# Side-chain swaps in a minibinder against a maturase-domain protein

The target is a group II intron maturase-specific domain-containing protein from Pseudomonadota.

Target sequence: MSPCPNGRPDPGARLAAYKRRIRELTSRVGGRGMQEVVARLRSYVNGWRGYFRLAQTPGIWRRLDEWLRHRLRAIQLKQWKHSHRIYQALLKLGAPAPIARRVAAKRLGWWRNSNRHLKYVLTIAYFDKLGVPRLL

Starting binder sequence: DSAEAFRKFMRQQRQIDDRMAEELARIYQKGEESLSDEEVDDAMDAALDKFIEELQKARAEYLAAQ

Backbone model:
Amino acid sequence: MSPCPNGRPDPGARLAAYKRRIRELTSRVGGRGMQEVVARLRSYVNGWRGYFRLAQTPGIWRRLDEWLRHRLRAIQLKQWKHSHRIYQALLKLGAPAPIARRVAAKRLGWWRNSNRHLKYVLTIAYFDKLGVPRLL
Amino acid sequence: DSAEAFRKFMRQQRQIDDRMAEELARIYQKGEESLSDEEVDDAMDAALDKFIEELQKARAEYLAAQ
């Protein structure tokens, strides 16, 4: 089990450290495969979840989880790399063919792909099955 | 007294959450209209920092009342 954030400081300082670590673990320039990214995230986020007692601020947790998923969708597209692989993978996941074609065309940046299309295919359930942890 | 401080803290947390949701919705809207992907990511990061700071202040007030 990866270590939880150490220390007793205020929750805001720990949340900033969380955000910084998530950006590090989900860097698109790192070249890591999705499975390696998920394994590292699982240890870190689960440790955080067990330590942190700000359950009464679920909005922040939800937004951090959503932000993480946007970054993971970018990594997934980078791992699939080629248009034909992206297209076939999305079809297998149940995407309508027009959506799969749009994403596979590679005309949108990673944020827009995630926000317009991929969040409806690479869903919370998809990432849950991969073992991606959630704060909420 | 302690219960009242806790109820105030809970109200403050809900208010922070509502304002954060509104702010993030505005950033998403701008992202669809004009911002680059990196500008959206940066705006999201800055917004989260702002609301974390607000939460810190609300929590400090609550702890001081204990």

Nothing here is measured in a laboratory: structures and outcomes alike are computed predictions.

Trial 1. The swap p.Phe9Tyr changes a residue in the binder's first helix that has no consistent contact with the target. The variant outperforms the starting design in silico and becomes the reference. Tyr9 grazes target Gln56, and binder Ile52 now packs against target Ile60. The added hydroxyl may suit the polar glutamine, though so light a contact explains little.

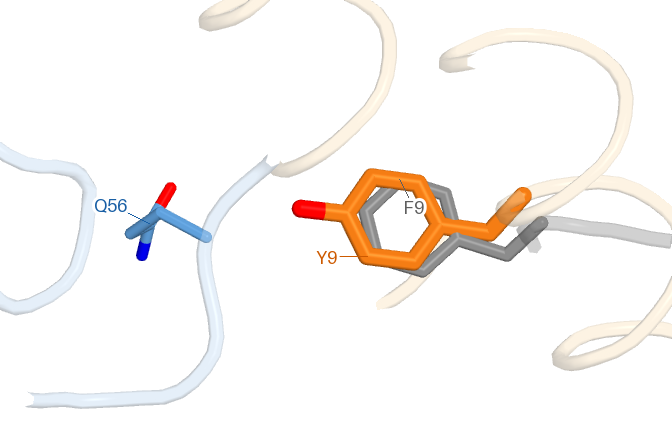
p.Phe9Tyr beside target Gln56, with the old side chain gray, the new one orange and target residues blue. These views use one predicted model apiece and draw its polar contacts as dashes; a bond that most other predictions lack is treated as absent in the text.

Trial 2. In p.Glu32Arg/p.Asp41Glu, the first-helix Glu32 starts out paired with target Arg116 and hydrogen-bonded to Asn115. Asp41, in the second helix, forms salt bridges with target Arg28 and Arg71 and rests on Trp110. Predicted binding is far weaker, and the reference stays. No reliable binding pose emerges. Charge reversal beside an arginine is a plausible cause, but the longer acid at 41 may contribute.

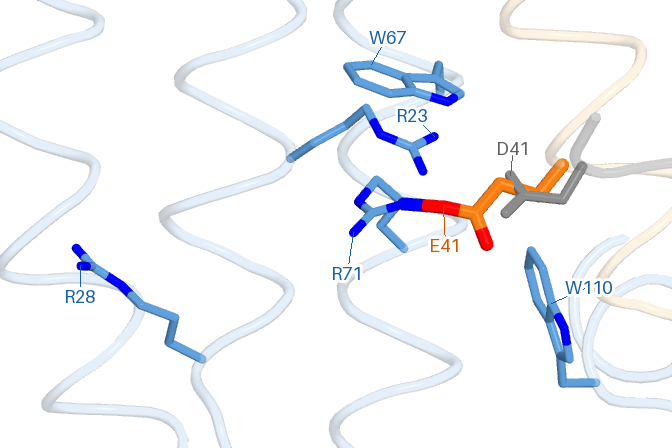
p.Asp41Glu with target Arg23, Arg28, Trp67, Arg71 and Trp110.

Trial 3. The pair p.Glu32Gln/p.Glu38Asp neutralizes the partner of target Arg116 and shortens the second-helix acid paired with target Arg28. The variant scores below the reference and is dropped. Asp38 keeps its salt bridge, whereas Gln32 only lies against target Arg112, and binder Asp41 loses target Arg28. Weaker charge pairing may be responsible, although neither swap is isolated.

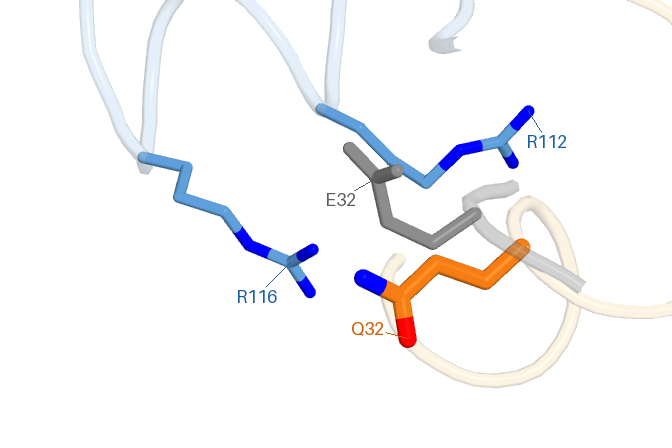
p.Glu32Gln with target Arg112 and Arg116, the old binder laid onto the new pose.

Trial 4. Three swaps arrive together in p.Tyr9His/p.Asp37Phe/p.Asp41Gln. Tyr9 brushes target Gln56, and Asp41 pairs with target Arg28 and Arg71. Asp37, early in the second helix, hydrogen-bonds to the backbone of target Trp110 and Trp111 and pairs with Arg112. Predicted affinity falls sharply, so none is kept. The binder cannot be placed with confidence, probably because it gives up two acids facing a strongly basic surface.

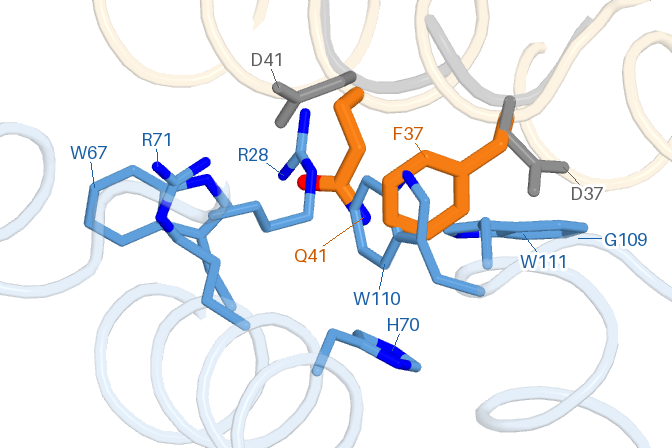
p.Asp37Phe/p.Asp41Gln laid onto the earlier pose, with target Arg28, Trp67, His70, Arg71 and Gly109 to Trp111.

Trial 5. The swaps p.Met20Asp/p.Glu32Trp replace a first-helix methionine lying on target Ile60 and Arg63, and the glutamate that engages target Asn115 and Arg116. The variant underperforms badly in silico and is discarded. Asp20 pairs with target Arg63 and Trp32 rests on target Leu108 and Arg112, but the binder shifts. Binder Asp37 loses target Trp111, and binder Glu38 loses target Arg28. The new contacts apparently do not make up for the old ones.

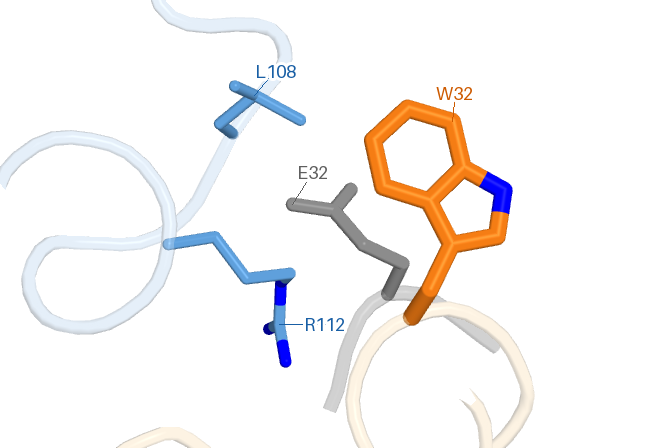
p.Glu32Trp with target Leu108 and Arg112, the old binder laid onto the new pose.

Trial 6. In p.Met20His/p.Met44Glu, one methionine rests on target Ile60 and Arg63, while the other, in the second helix, just reaches target Trp67. Predicted binding is stronger, and this becomes the reference. His20 lies against target Arg63, and Glu44 packs on target Trp67 while hydrogen-bonding to His70. Binder Asp17 also gains salt bridges to target Arg62 and Arg63. These polar pairings plausibly explain the gain, which belongs to the swaps jointly.

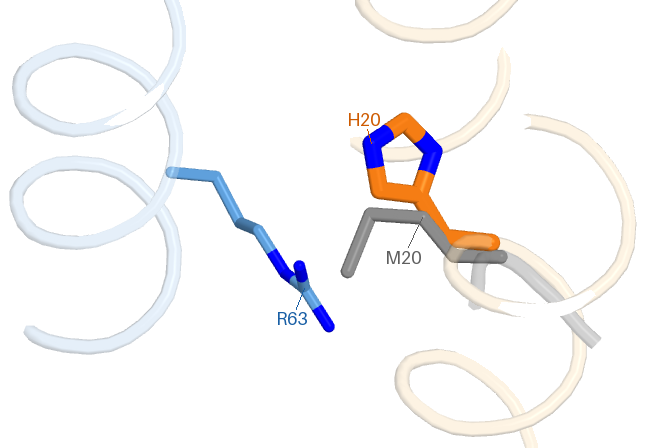
p.Met20His with target Arg63, the old binder laid onto the new pose.

Trial 7. The single swap p.Arg59Tyr alters a residue late in the second helix that skims target Thr57. It scores far below the reference and is not retained. Tyr59 hydrogen-bonds to target Gln56, while the distant salt bridge from binder Asp41 to target Arg23 disappears. These contacts do not readily explain so large a drop.

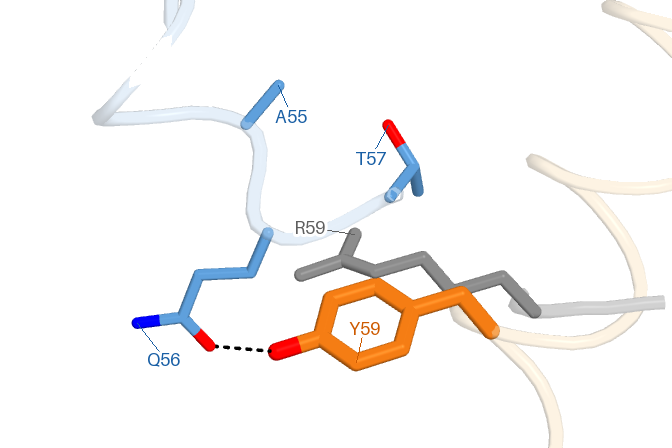
p.Arg59Tyr with target Ala55, Gln56 and Thr57.

Trial 8. With p.Leu24Ile/p.Asp42Asn, the old first-helix leucine lightly touches target Arg63, and the old second-helix aspartate pairs with target Arg23. Predicted affinity falls, leaving the reference unchanged. Ile24 makes no lasting contact, Asn42 only grazes target Arg23, and binder Glu44 comes off target Trp67. The missing charge at 42 is a likely contributor, since an amide cannot form a salt bridge.

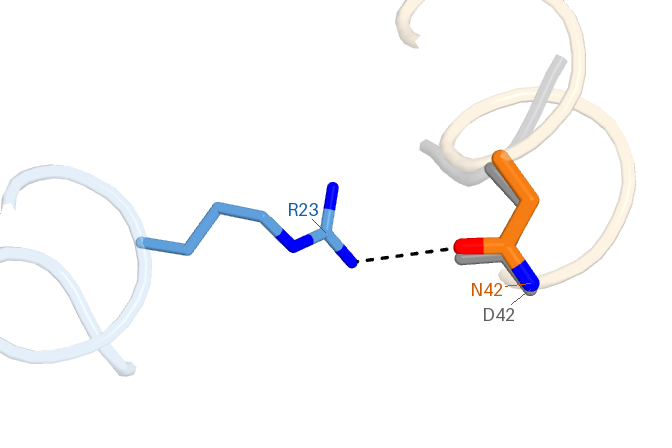
p.Asp42Asn with target Arg23.

Trial 9. The pair p.Glu32Arg/p.Phe51Leu changes a glutamate now paired with target Arg112 and a second-helix ring that covers target Gly59, Ile60 and Arg63. Predicted binding is much weaker, and both swaps are rejected. Arg32 touches target Leu108 but brings its positive charge close to Arg112. Leu51 reaches only target Arg63. Repulsion and reduced packing could each contribute.

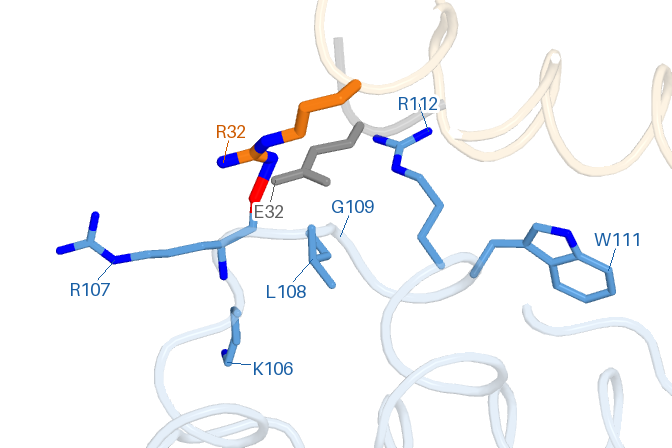
p.Glu32Arg with target Lys106 to Gly109, Trp111 and Arg112.

Trial 10. In p.Gln13Glu/p.Tyr28Phe/p.Arg59Tyr, Gln13 of the first helix and Arg59 both skim target Thr57. Tyr28, also in the first helix, packs against target His70, Trp111 and Asn115 and hydrogen-bonds to His70. The variant outperforms the reference in silico and replaces it. Glu13 has no regular partner, Phe28 keeps the packing without the hydrogen bond, and Tyr59 lies on target Gln56 and Thr57. Since Tyr59 alone fared badly in trial 7, its effect seems to depend on the accompanying swaps; the contacts do not show why.

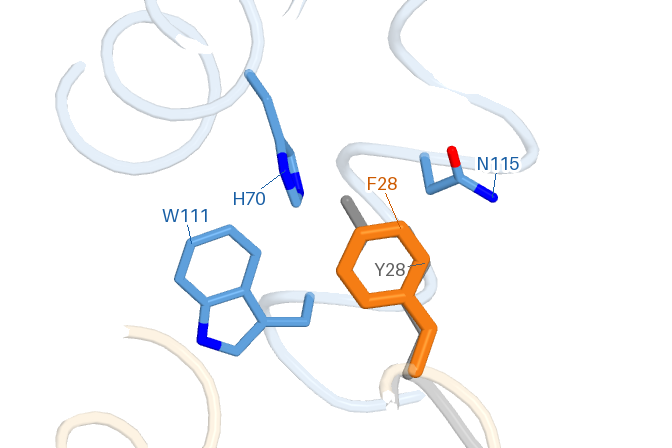
p.Tyr28Phe with target His70, Trp111 and Asn115.

Trial 11. The swaps p.Glu32Gln/p.Glu44Asp neutralize the partner of target Arg112 and shorten the acid that engages target Trp67 and His70. Predicted affinity falls steeply, and the reference holds. Gln32 hydrogen-bonds to the backbone of target Arg107 but forms no salt bridge. Asp44 only brushes target Trp67 and Trp111, and binder Phe51 leaves target Gly59 and Ile60. Aspartate may be too short to reach the target histidine, though the lost charge at 32 could matter too.

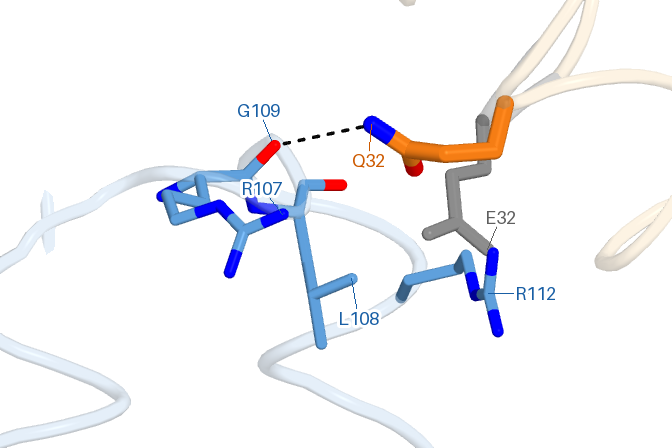
p.Glu32Gln with target Arg107, Leu108, Gly109 and Arg112.

Trial 12. On its own, p.Glu44Leu puts a nonpolar side chain where glutamate rests on target Trp67 and hydrogen-bonds to His70. The variant scores below the reference and is set aside. Leu44 retains the packing but cannot make the hydrogen bond. The pose moves, and binder Asp17 and His20 lose contacts with target Arg63. The carboxylate at 44 therefore appears to help position the binder.

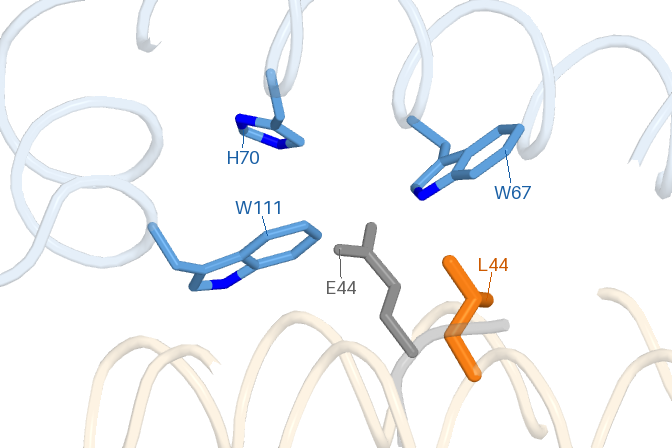
p.Glu44Leu with target Trp67, His70 and Trp111.

Trial 13. All of p.Asp41Phe/p.Ile52Gln/p.Leu55Ile falls in the second helix. Asp41 pairs with target Arg23, Arg28 and Arg71, Ile52 touches target Ile60, and Leu55 touches target Gly59 and Ile60. The variant underperforms by a wide margin in silico and is not kept. Phe41 packs against target Arg71 and Trp111, Gln52 hydrogen-bonds to the backbone of target Gly12, and Ile55 meets target Thr57 and Ile60. Losing the salt bridges at 41, along with that from binder Asp45 to target Lys19, probably outweighs these contacts.

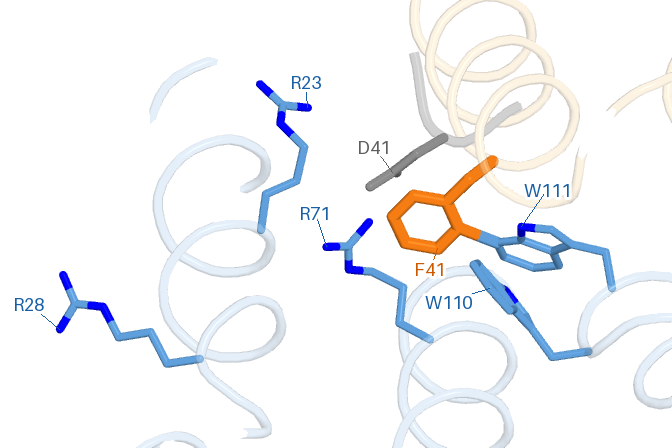
p.Asp41Phe with target Arg23, Arg28, Arg71, Trp110 and Trp111.

Trial 14. In p.His20Glu/p.Asp37Phe, the histidine lies on target Arg63 and the aspartate on target Trp110. Predicted binding is far weaker, so the reference remains. No dependable pose is found. Phe37 also features in trial 4 and an acid at 20 in trial 5, so either swap could be unfavorable.

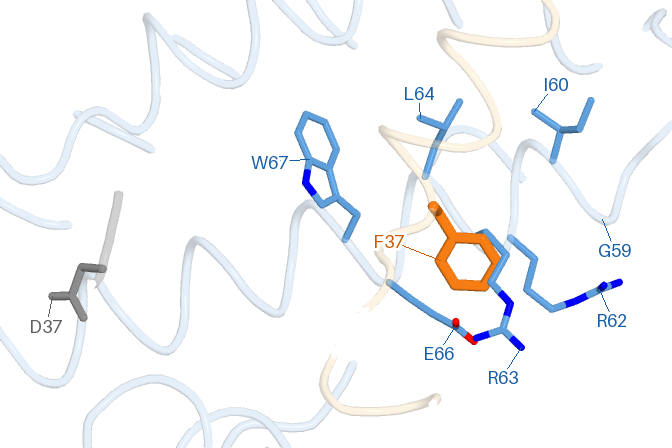
p.Asp37Phe laid onto the earlier pose, with target Gly59, Ile60, Arg62 to Leu64, Glu66 and Trp67.

Trial 15. The set p.Phe28Lys/p.Glu44Tyr/p.Asp49Tyr replaces the ring against target His70, Trp111 and Asn115, the glutamate at target Trp67 and His70, and a second-helix partner of target Lys19. It scores far below the reference and is abandoned. The binder's placement becomes uncertain. Removing two acids and adding a lysine plausibly erodes its attraction to this basic face.

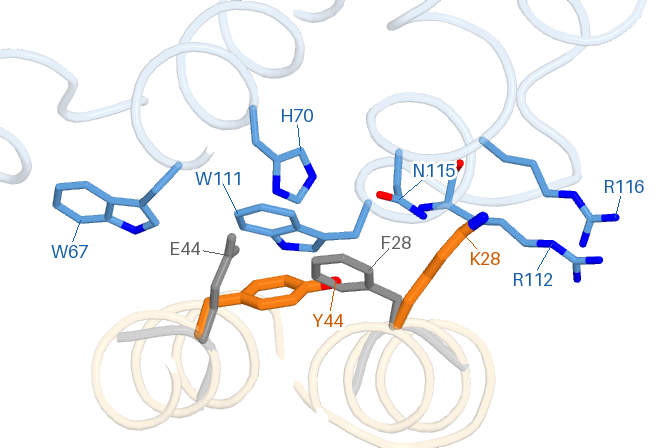
p.Glu44Tyr/p.Phe28Lys laid onto the earlier pose, with target Trp67, His70, Trp111, Arg112, Asn115 and Arg116.

Trial 16. The pair p.Ala21Ser/p.Gln56Leu changes two lightly engaged residues: Ala21 in the first helix grazes target Arg63, and Gln56 in the second grazes target Pro11, Leu15 and Ile60. Predicted affinity rises, and the variant becomes the reference. Ser21 hydrogen-bonds to target Arg63, while Leu56 packs into the nonpolar patch that glutamine only skimmed. Binder Tyr9 gains a hydrogen bond to the backbone of target Gln56, although binder Glu32 loses its salt bridge to target Arg112. Both new side chains suit their surroundings, so either may contribute.

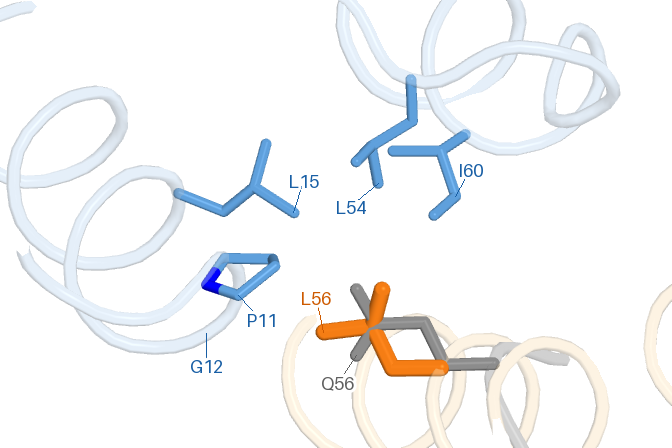
p.Gln56Leu with target Pro11, Gly12, Leu15, Leu54 and Ile60.

Trial 17. The swap p.His20Thr shrinks a residue that rests on target Arg63. Predicted binding is essentially unchanged, and the reference keeps its histidine. Thr20 packs against the same arginine, while binder Gly31 loses a backbone hydrogen bond to target Arg112. A ring seems unnecessary at 20.

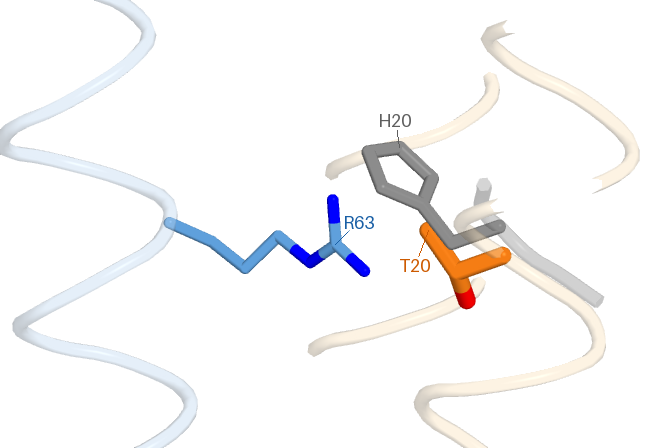
p.His20Thr with target Arg63.

Trial 18. In p.Asp41Glu/p.Asp49Glu/p.Phe51Val, Asp41 pairs with target Arg23 and Arg71, Asp49 pairs with target Lys19, and Phe51 covers target Gly59, Ile60 and Arg63. The variant underperforms in silico and is not adopted. Both longer acids still form salt bridges, Glu41 to target Arg28 and Arg71, and Glu49 to target Lys19 and Arg23. Val51 loses steady contact, making the missing ring a likely cause, though binder Asp42 also loses target Arg23.

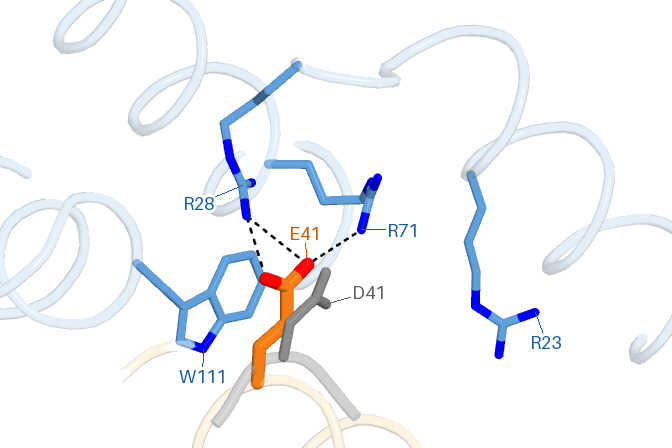
p.Asp41Glu with target Arg23, Arg28, Arg71 and Trp111.

Trial 19. The swaps p.Tyr9Asn/p.Ser21Trp/p.Val40Tyr replace the hydrogen-bond partners of target Gln56 and Arg63, plus a second-helix valine against target Arg112. Predicted affinity falls substantially, and the reference stands. Asn9 no longer holds the target, Trp21 lies on target Arg63 without a hydrogen bond, and Tyr40 packs against target Trp111 and Arg112. The added bulk apparently fails to replace the lost polar contacts.

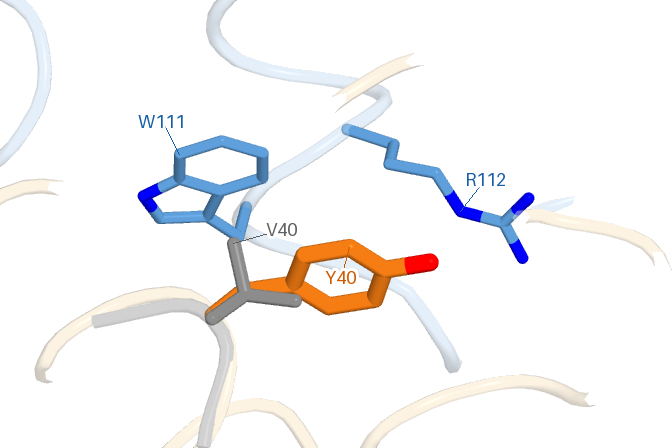
p.Val40Tyr with target Trp111 and Arg112.

The best design is the trial 16 variant, which scores far above the start and has a confidently predicted interface. It carries p.Phe9Tyr/p.Gln13Glu/p.Met20His/p.Ala21Ser/p.Tyr28Phe/p.Met44Glu/p.Gln56Leu/p.Arg59Tyr.

Final binder sequence: DSAEAFRKYMRQERQIDDRHSEELARIFQKGEESLSDEEVDDAEDAALDKFIEELLKAYAEYLAAQ

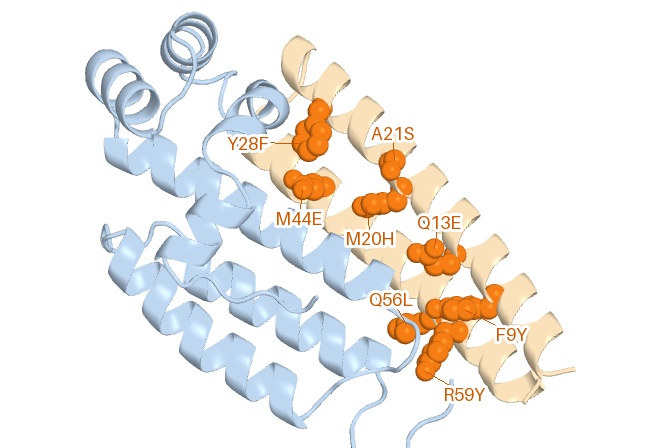
The final complex, with the target pale blue, the binder pale orange and side chains that differ from the start as orange spheres.

The predictions favor an acidic binder face against this target's basic residues. Binder Asp41, Asp42, Asp45 and Asp49 line up against target Lys19, Arg23 and Arg71, binder Asp37 meets target Arg112, and binder Asp17 meets target Arg62 and Arg63. At binder position 44, glutamate is favored, probably because it both packs on target Trp67 and hydrogen-bonds to His70. Around target Arg63, the predictions accept histidine or threonine at binder position 20, with a small serine at 21.

Nonpolar packing complements the charges. Binder Phe51, Ile52, Leu55 and Leu56 cover target Pro11, Leu15, Gly59 and Ile60, and binder Phe28 rests on target His70. Binder Tyr9 and Tyr59 hold the target loop from Leu54 to Thr57, although Tyr59 is favored only in combination.

The predictions disfavor variants that replace Glu32, remove the acids at 37, 41, 42, 44 or 49, place an acid at 20, shrink Phe51 or add positive charge near the target's arginines. Most of these warnings come from combined swaps, so they apply more firmly to the overall pattern than to any single position.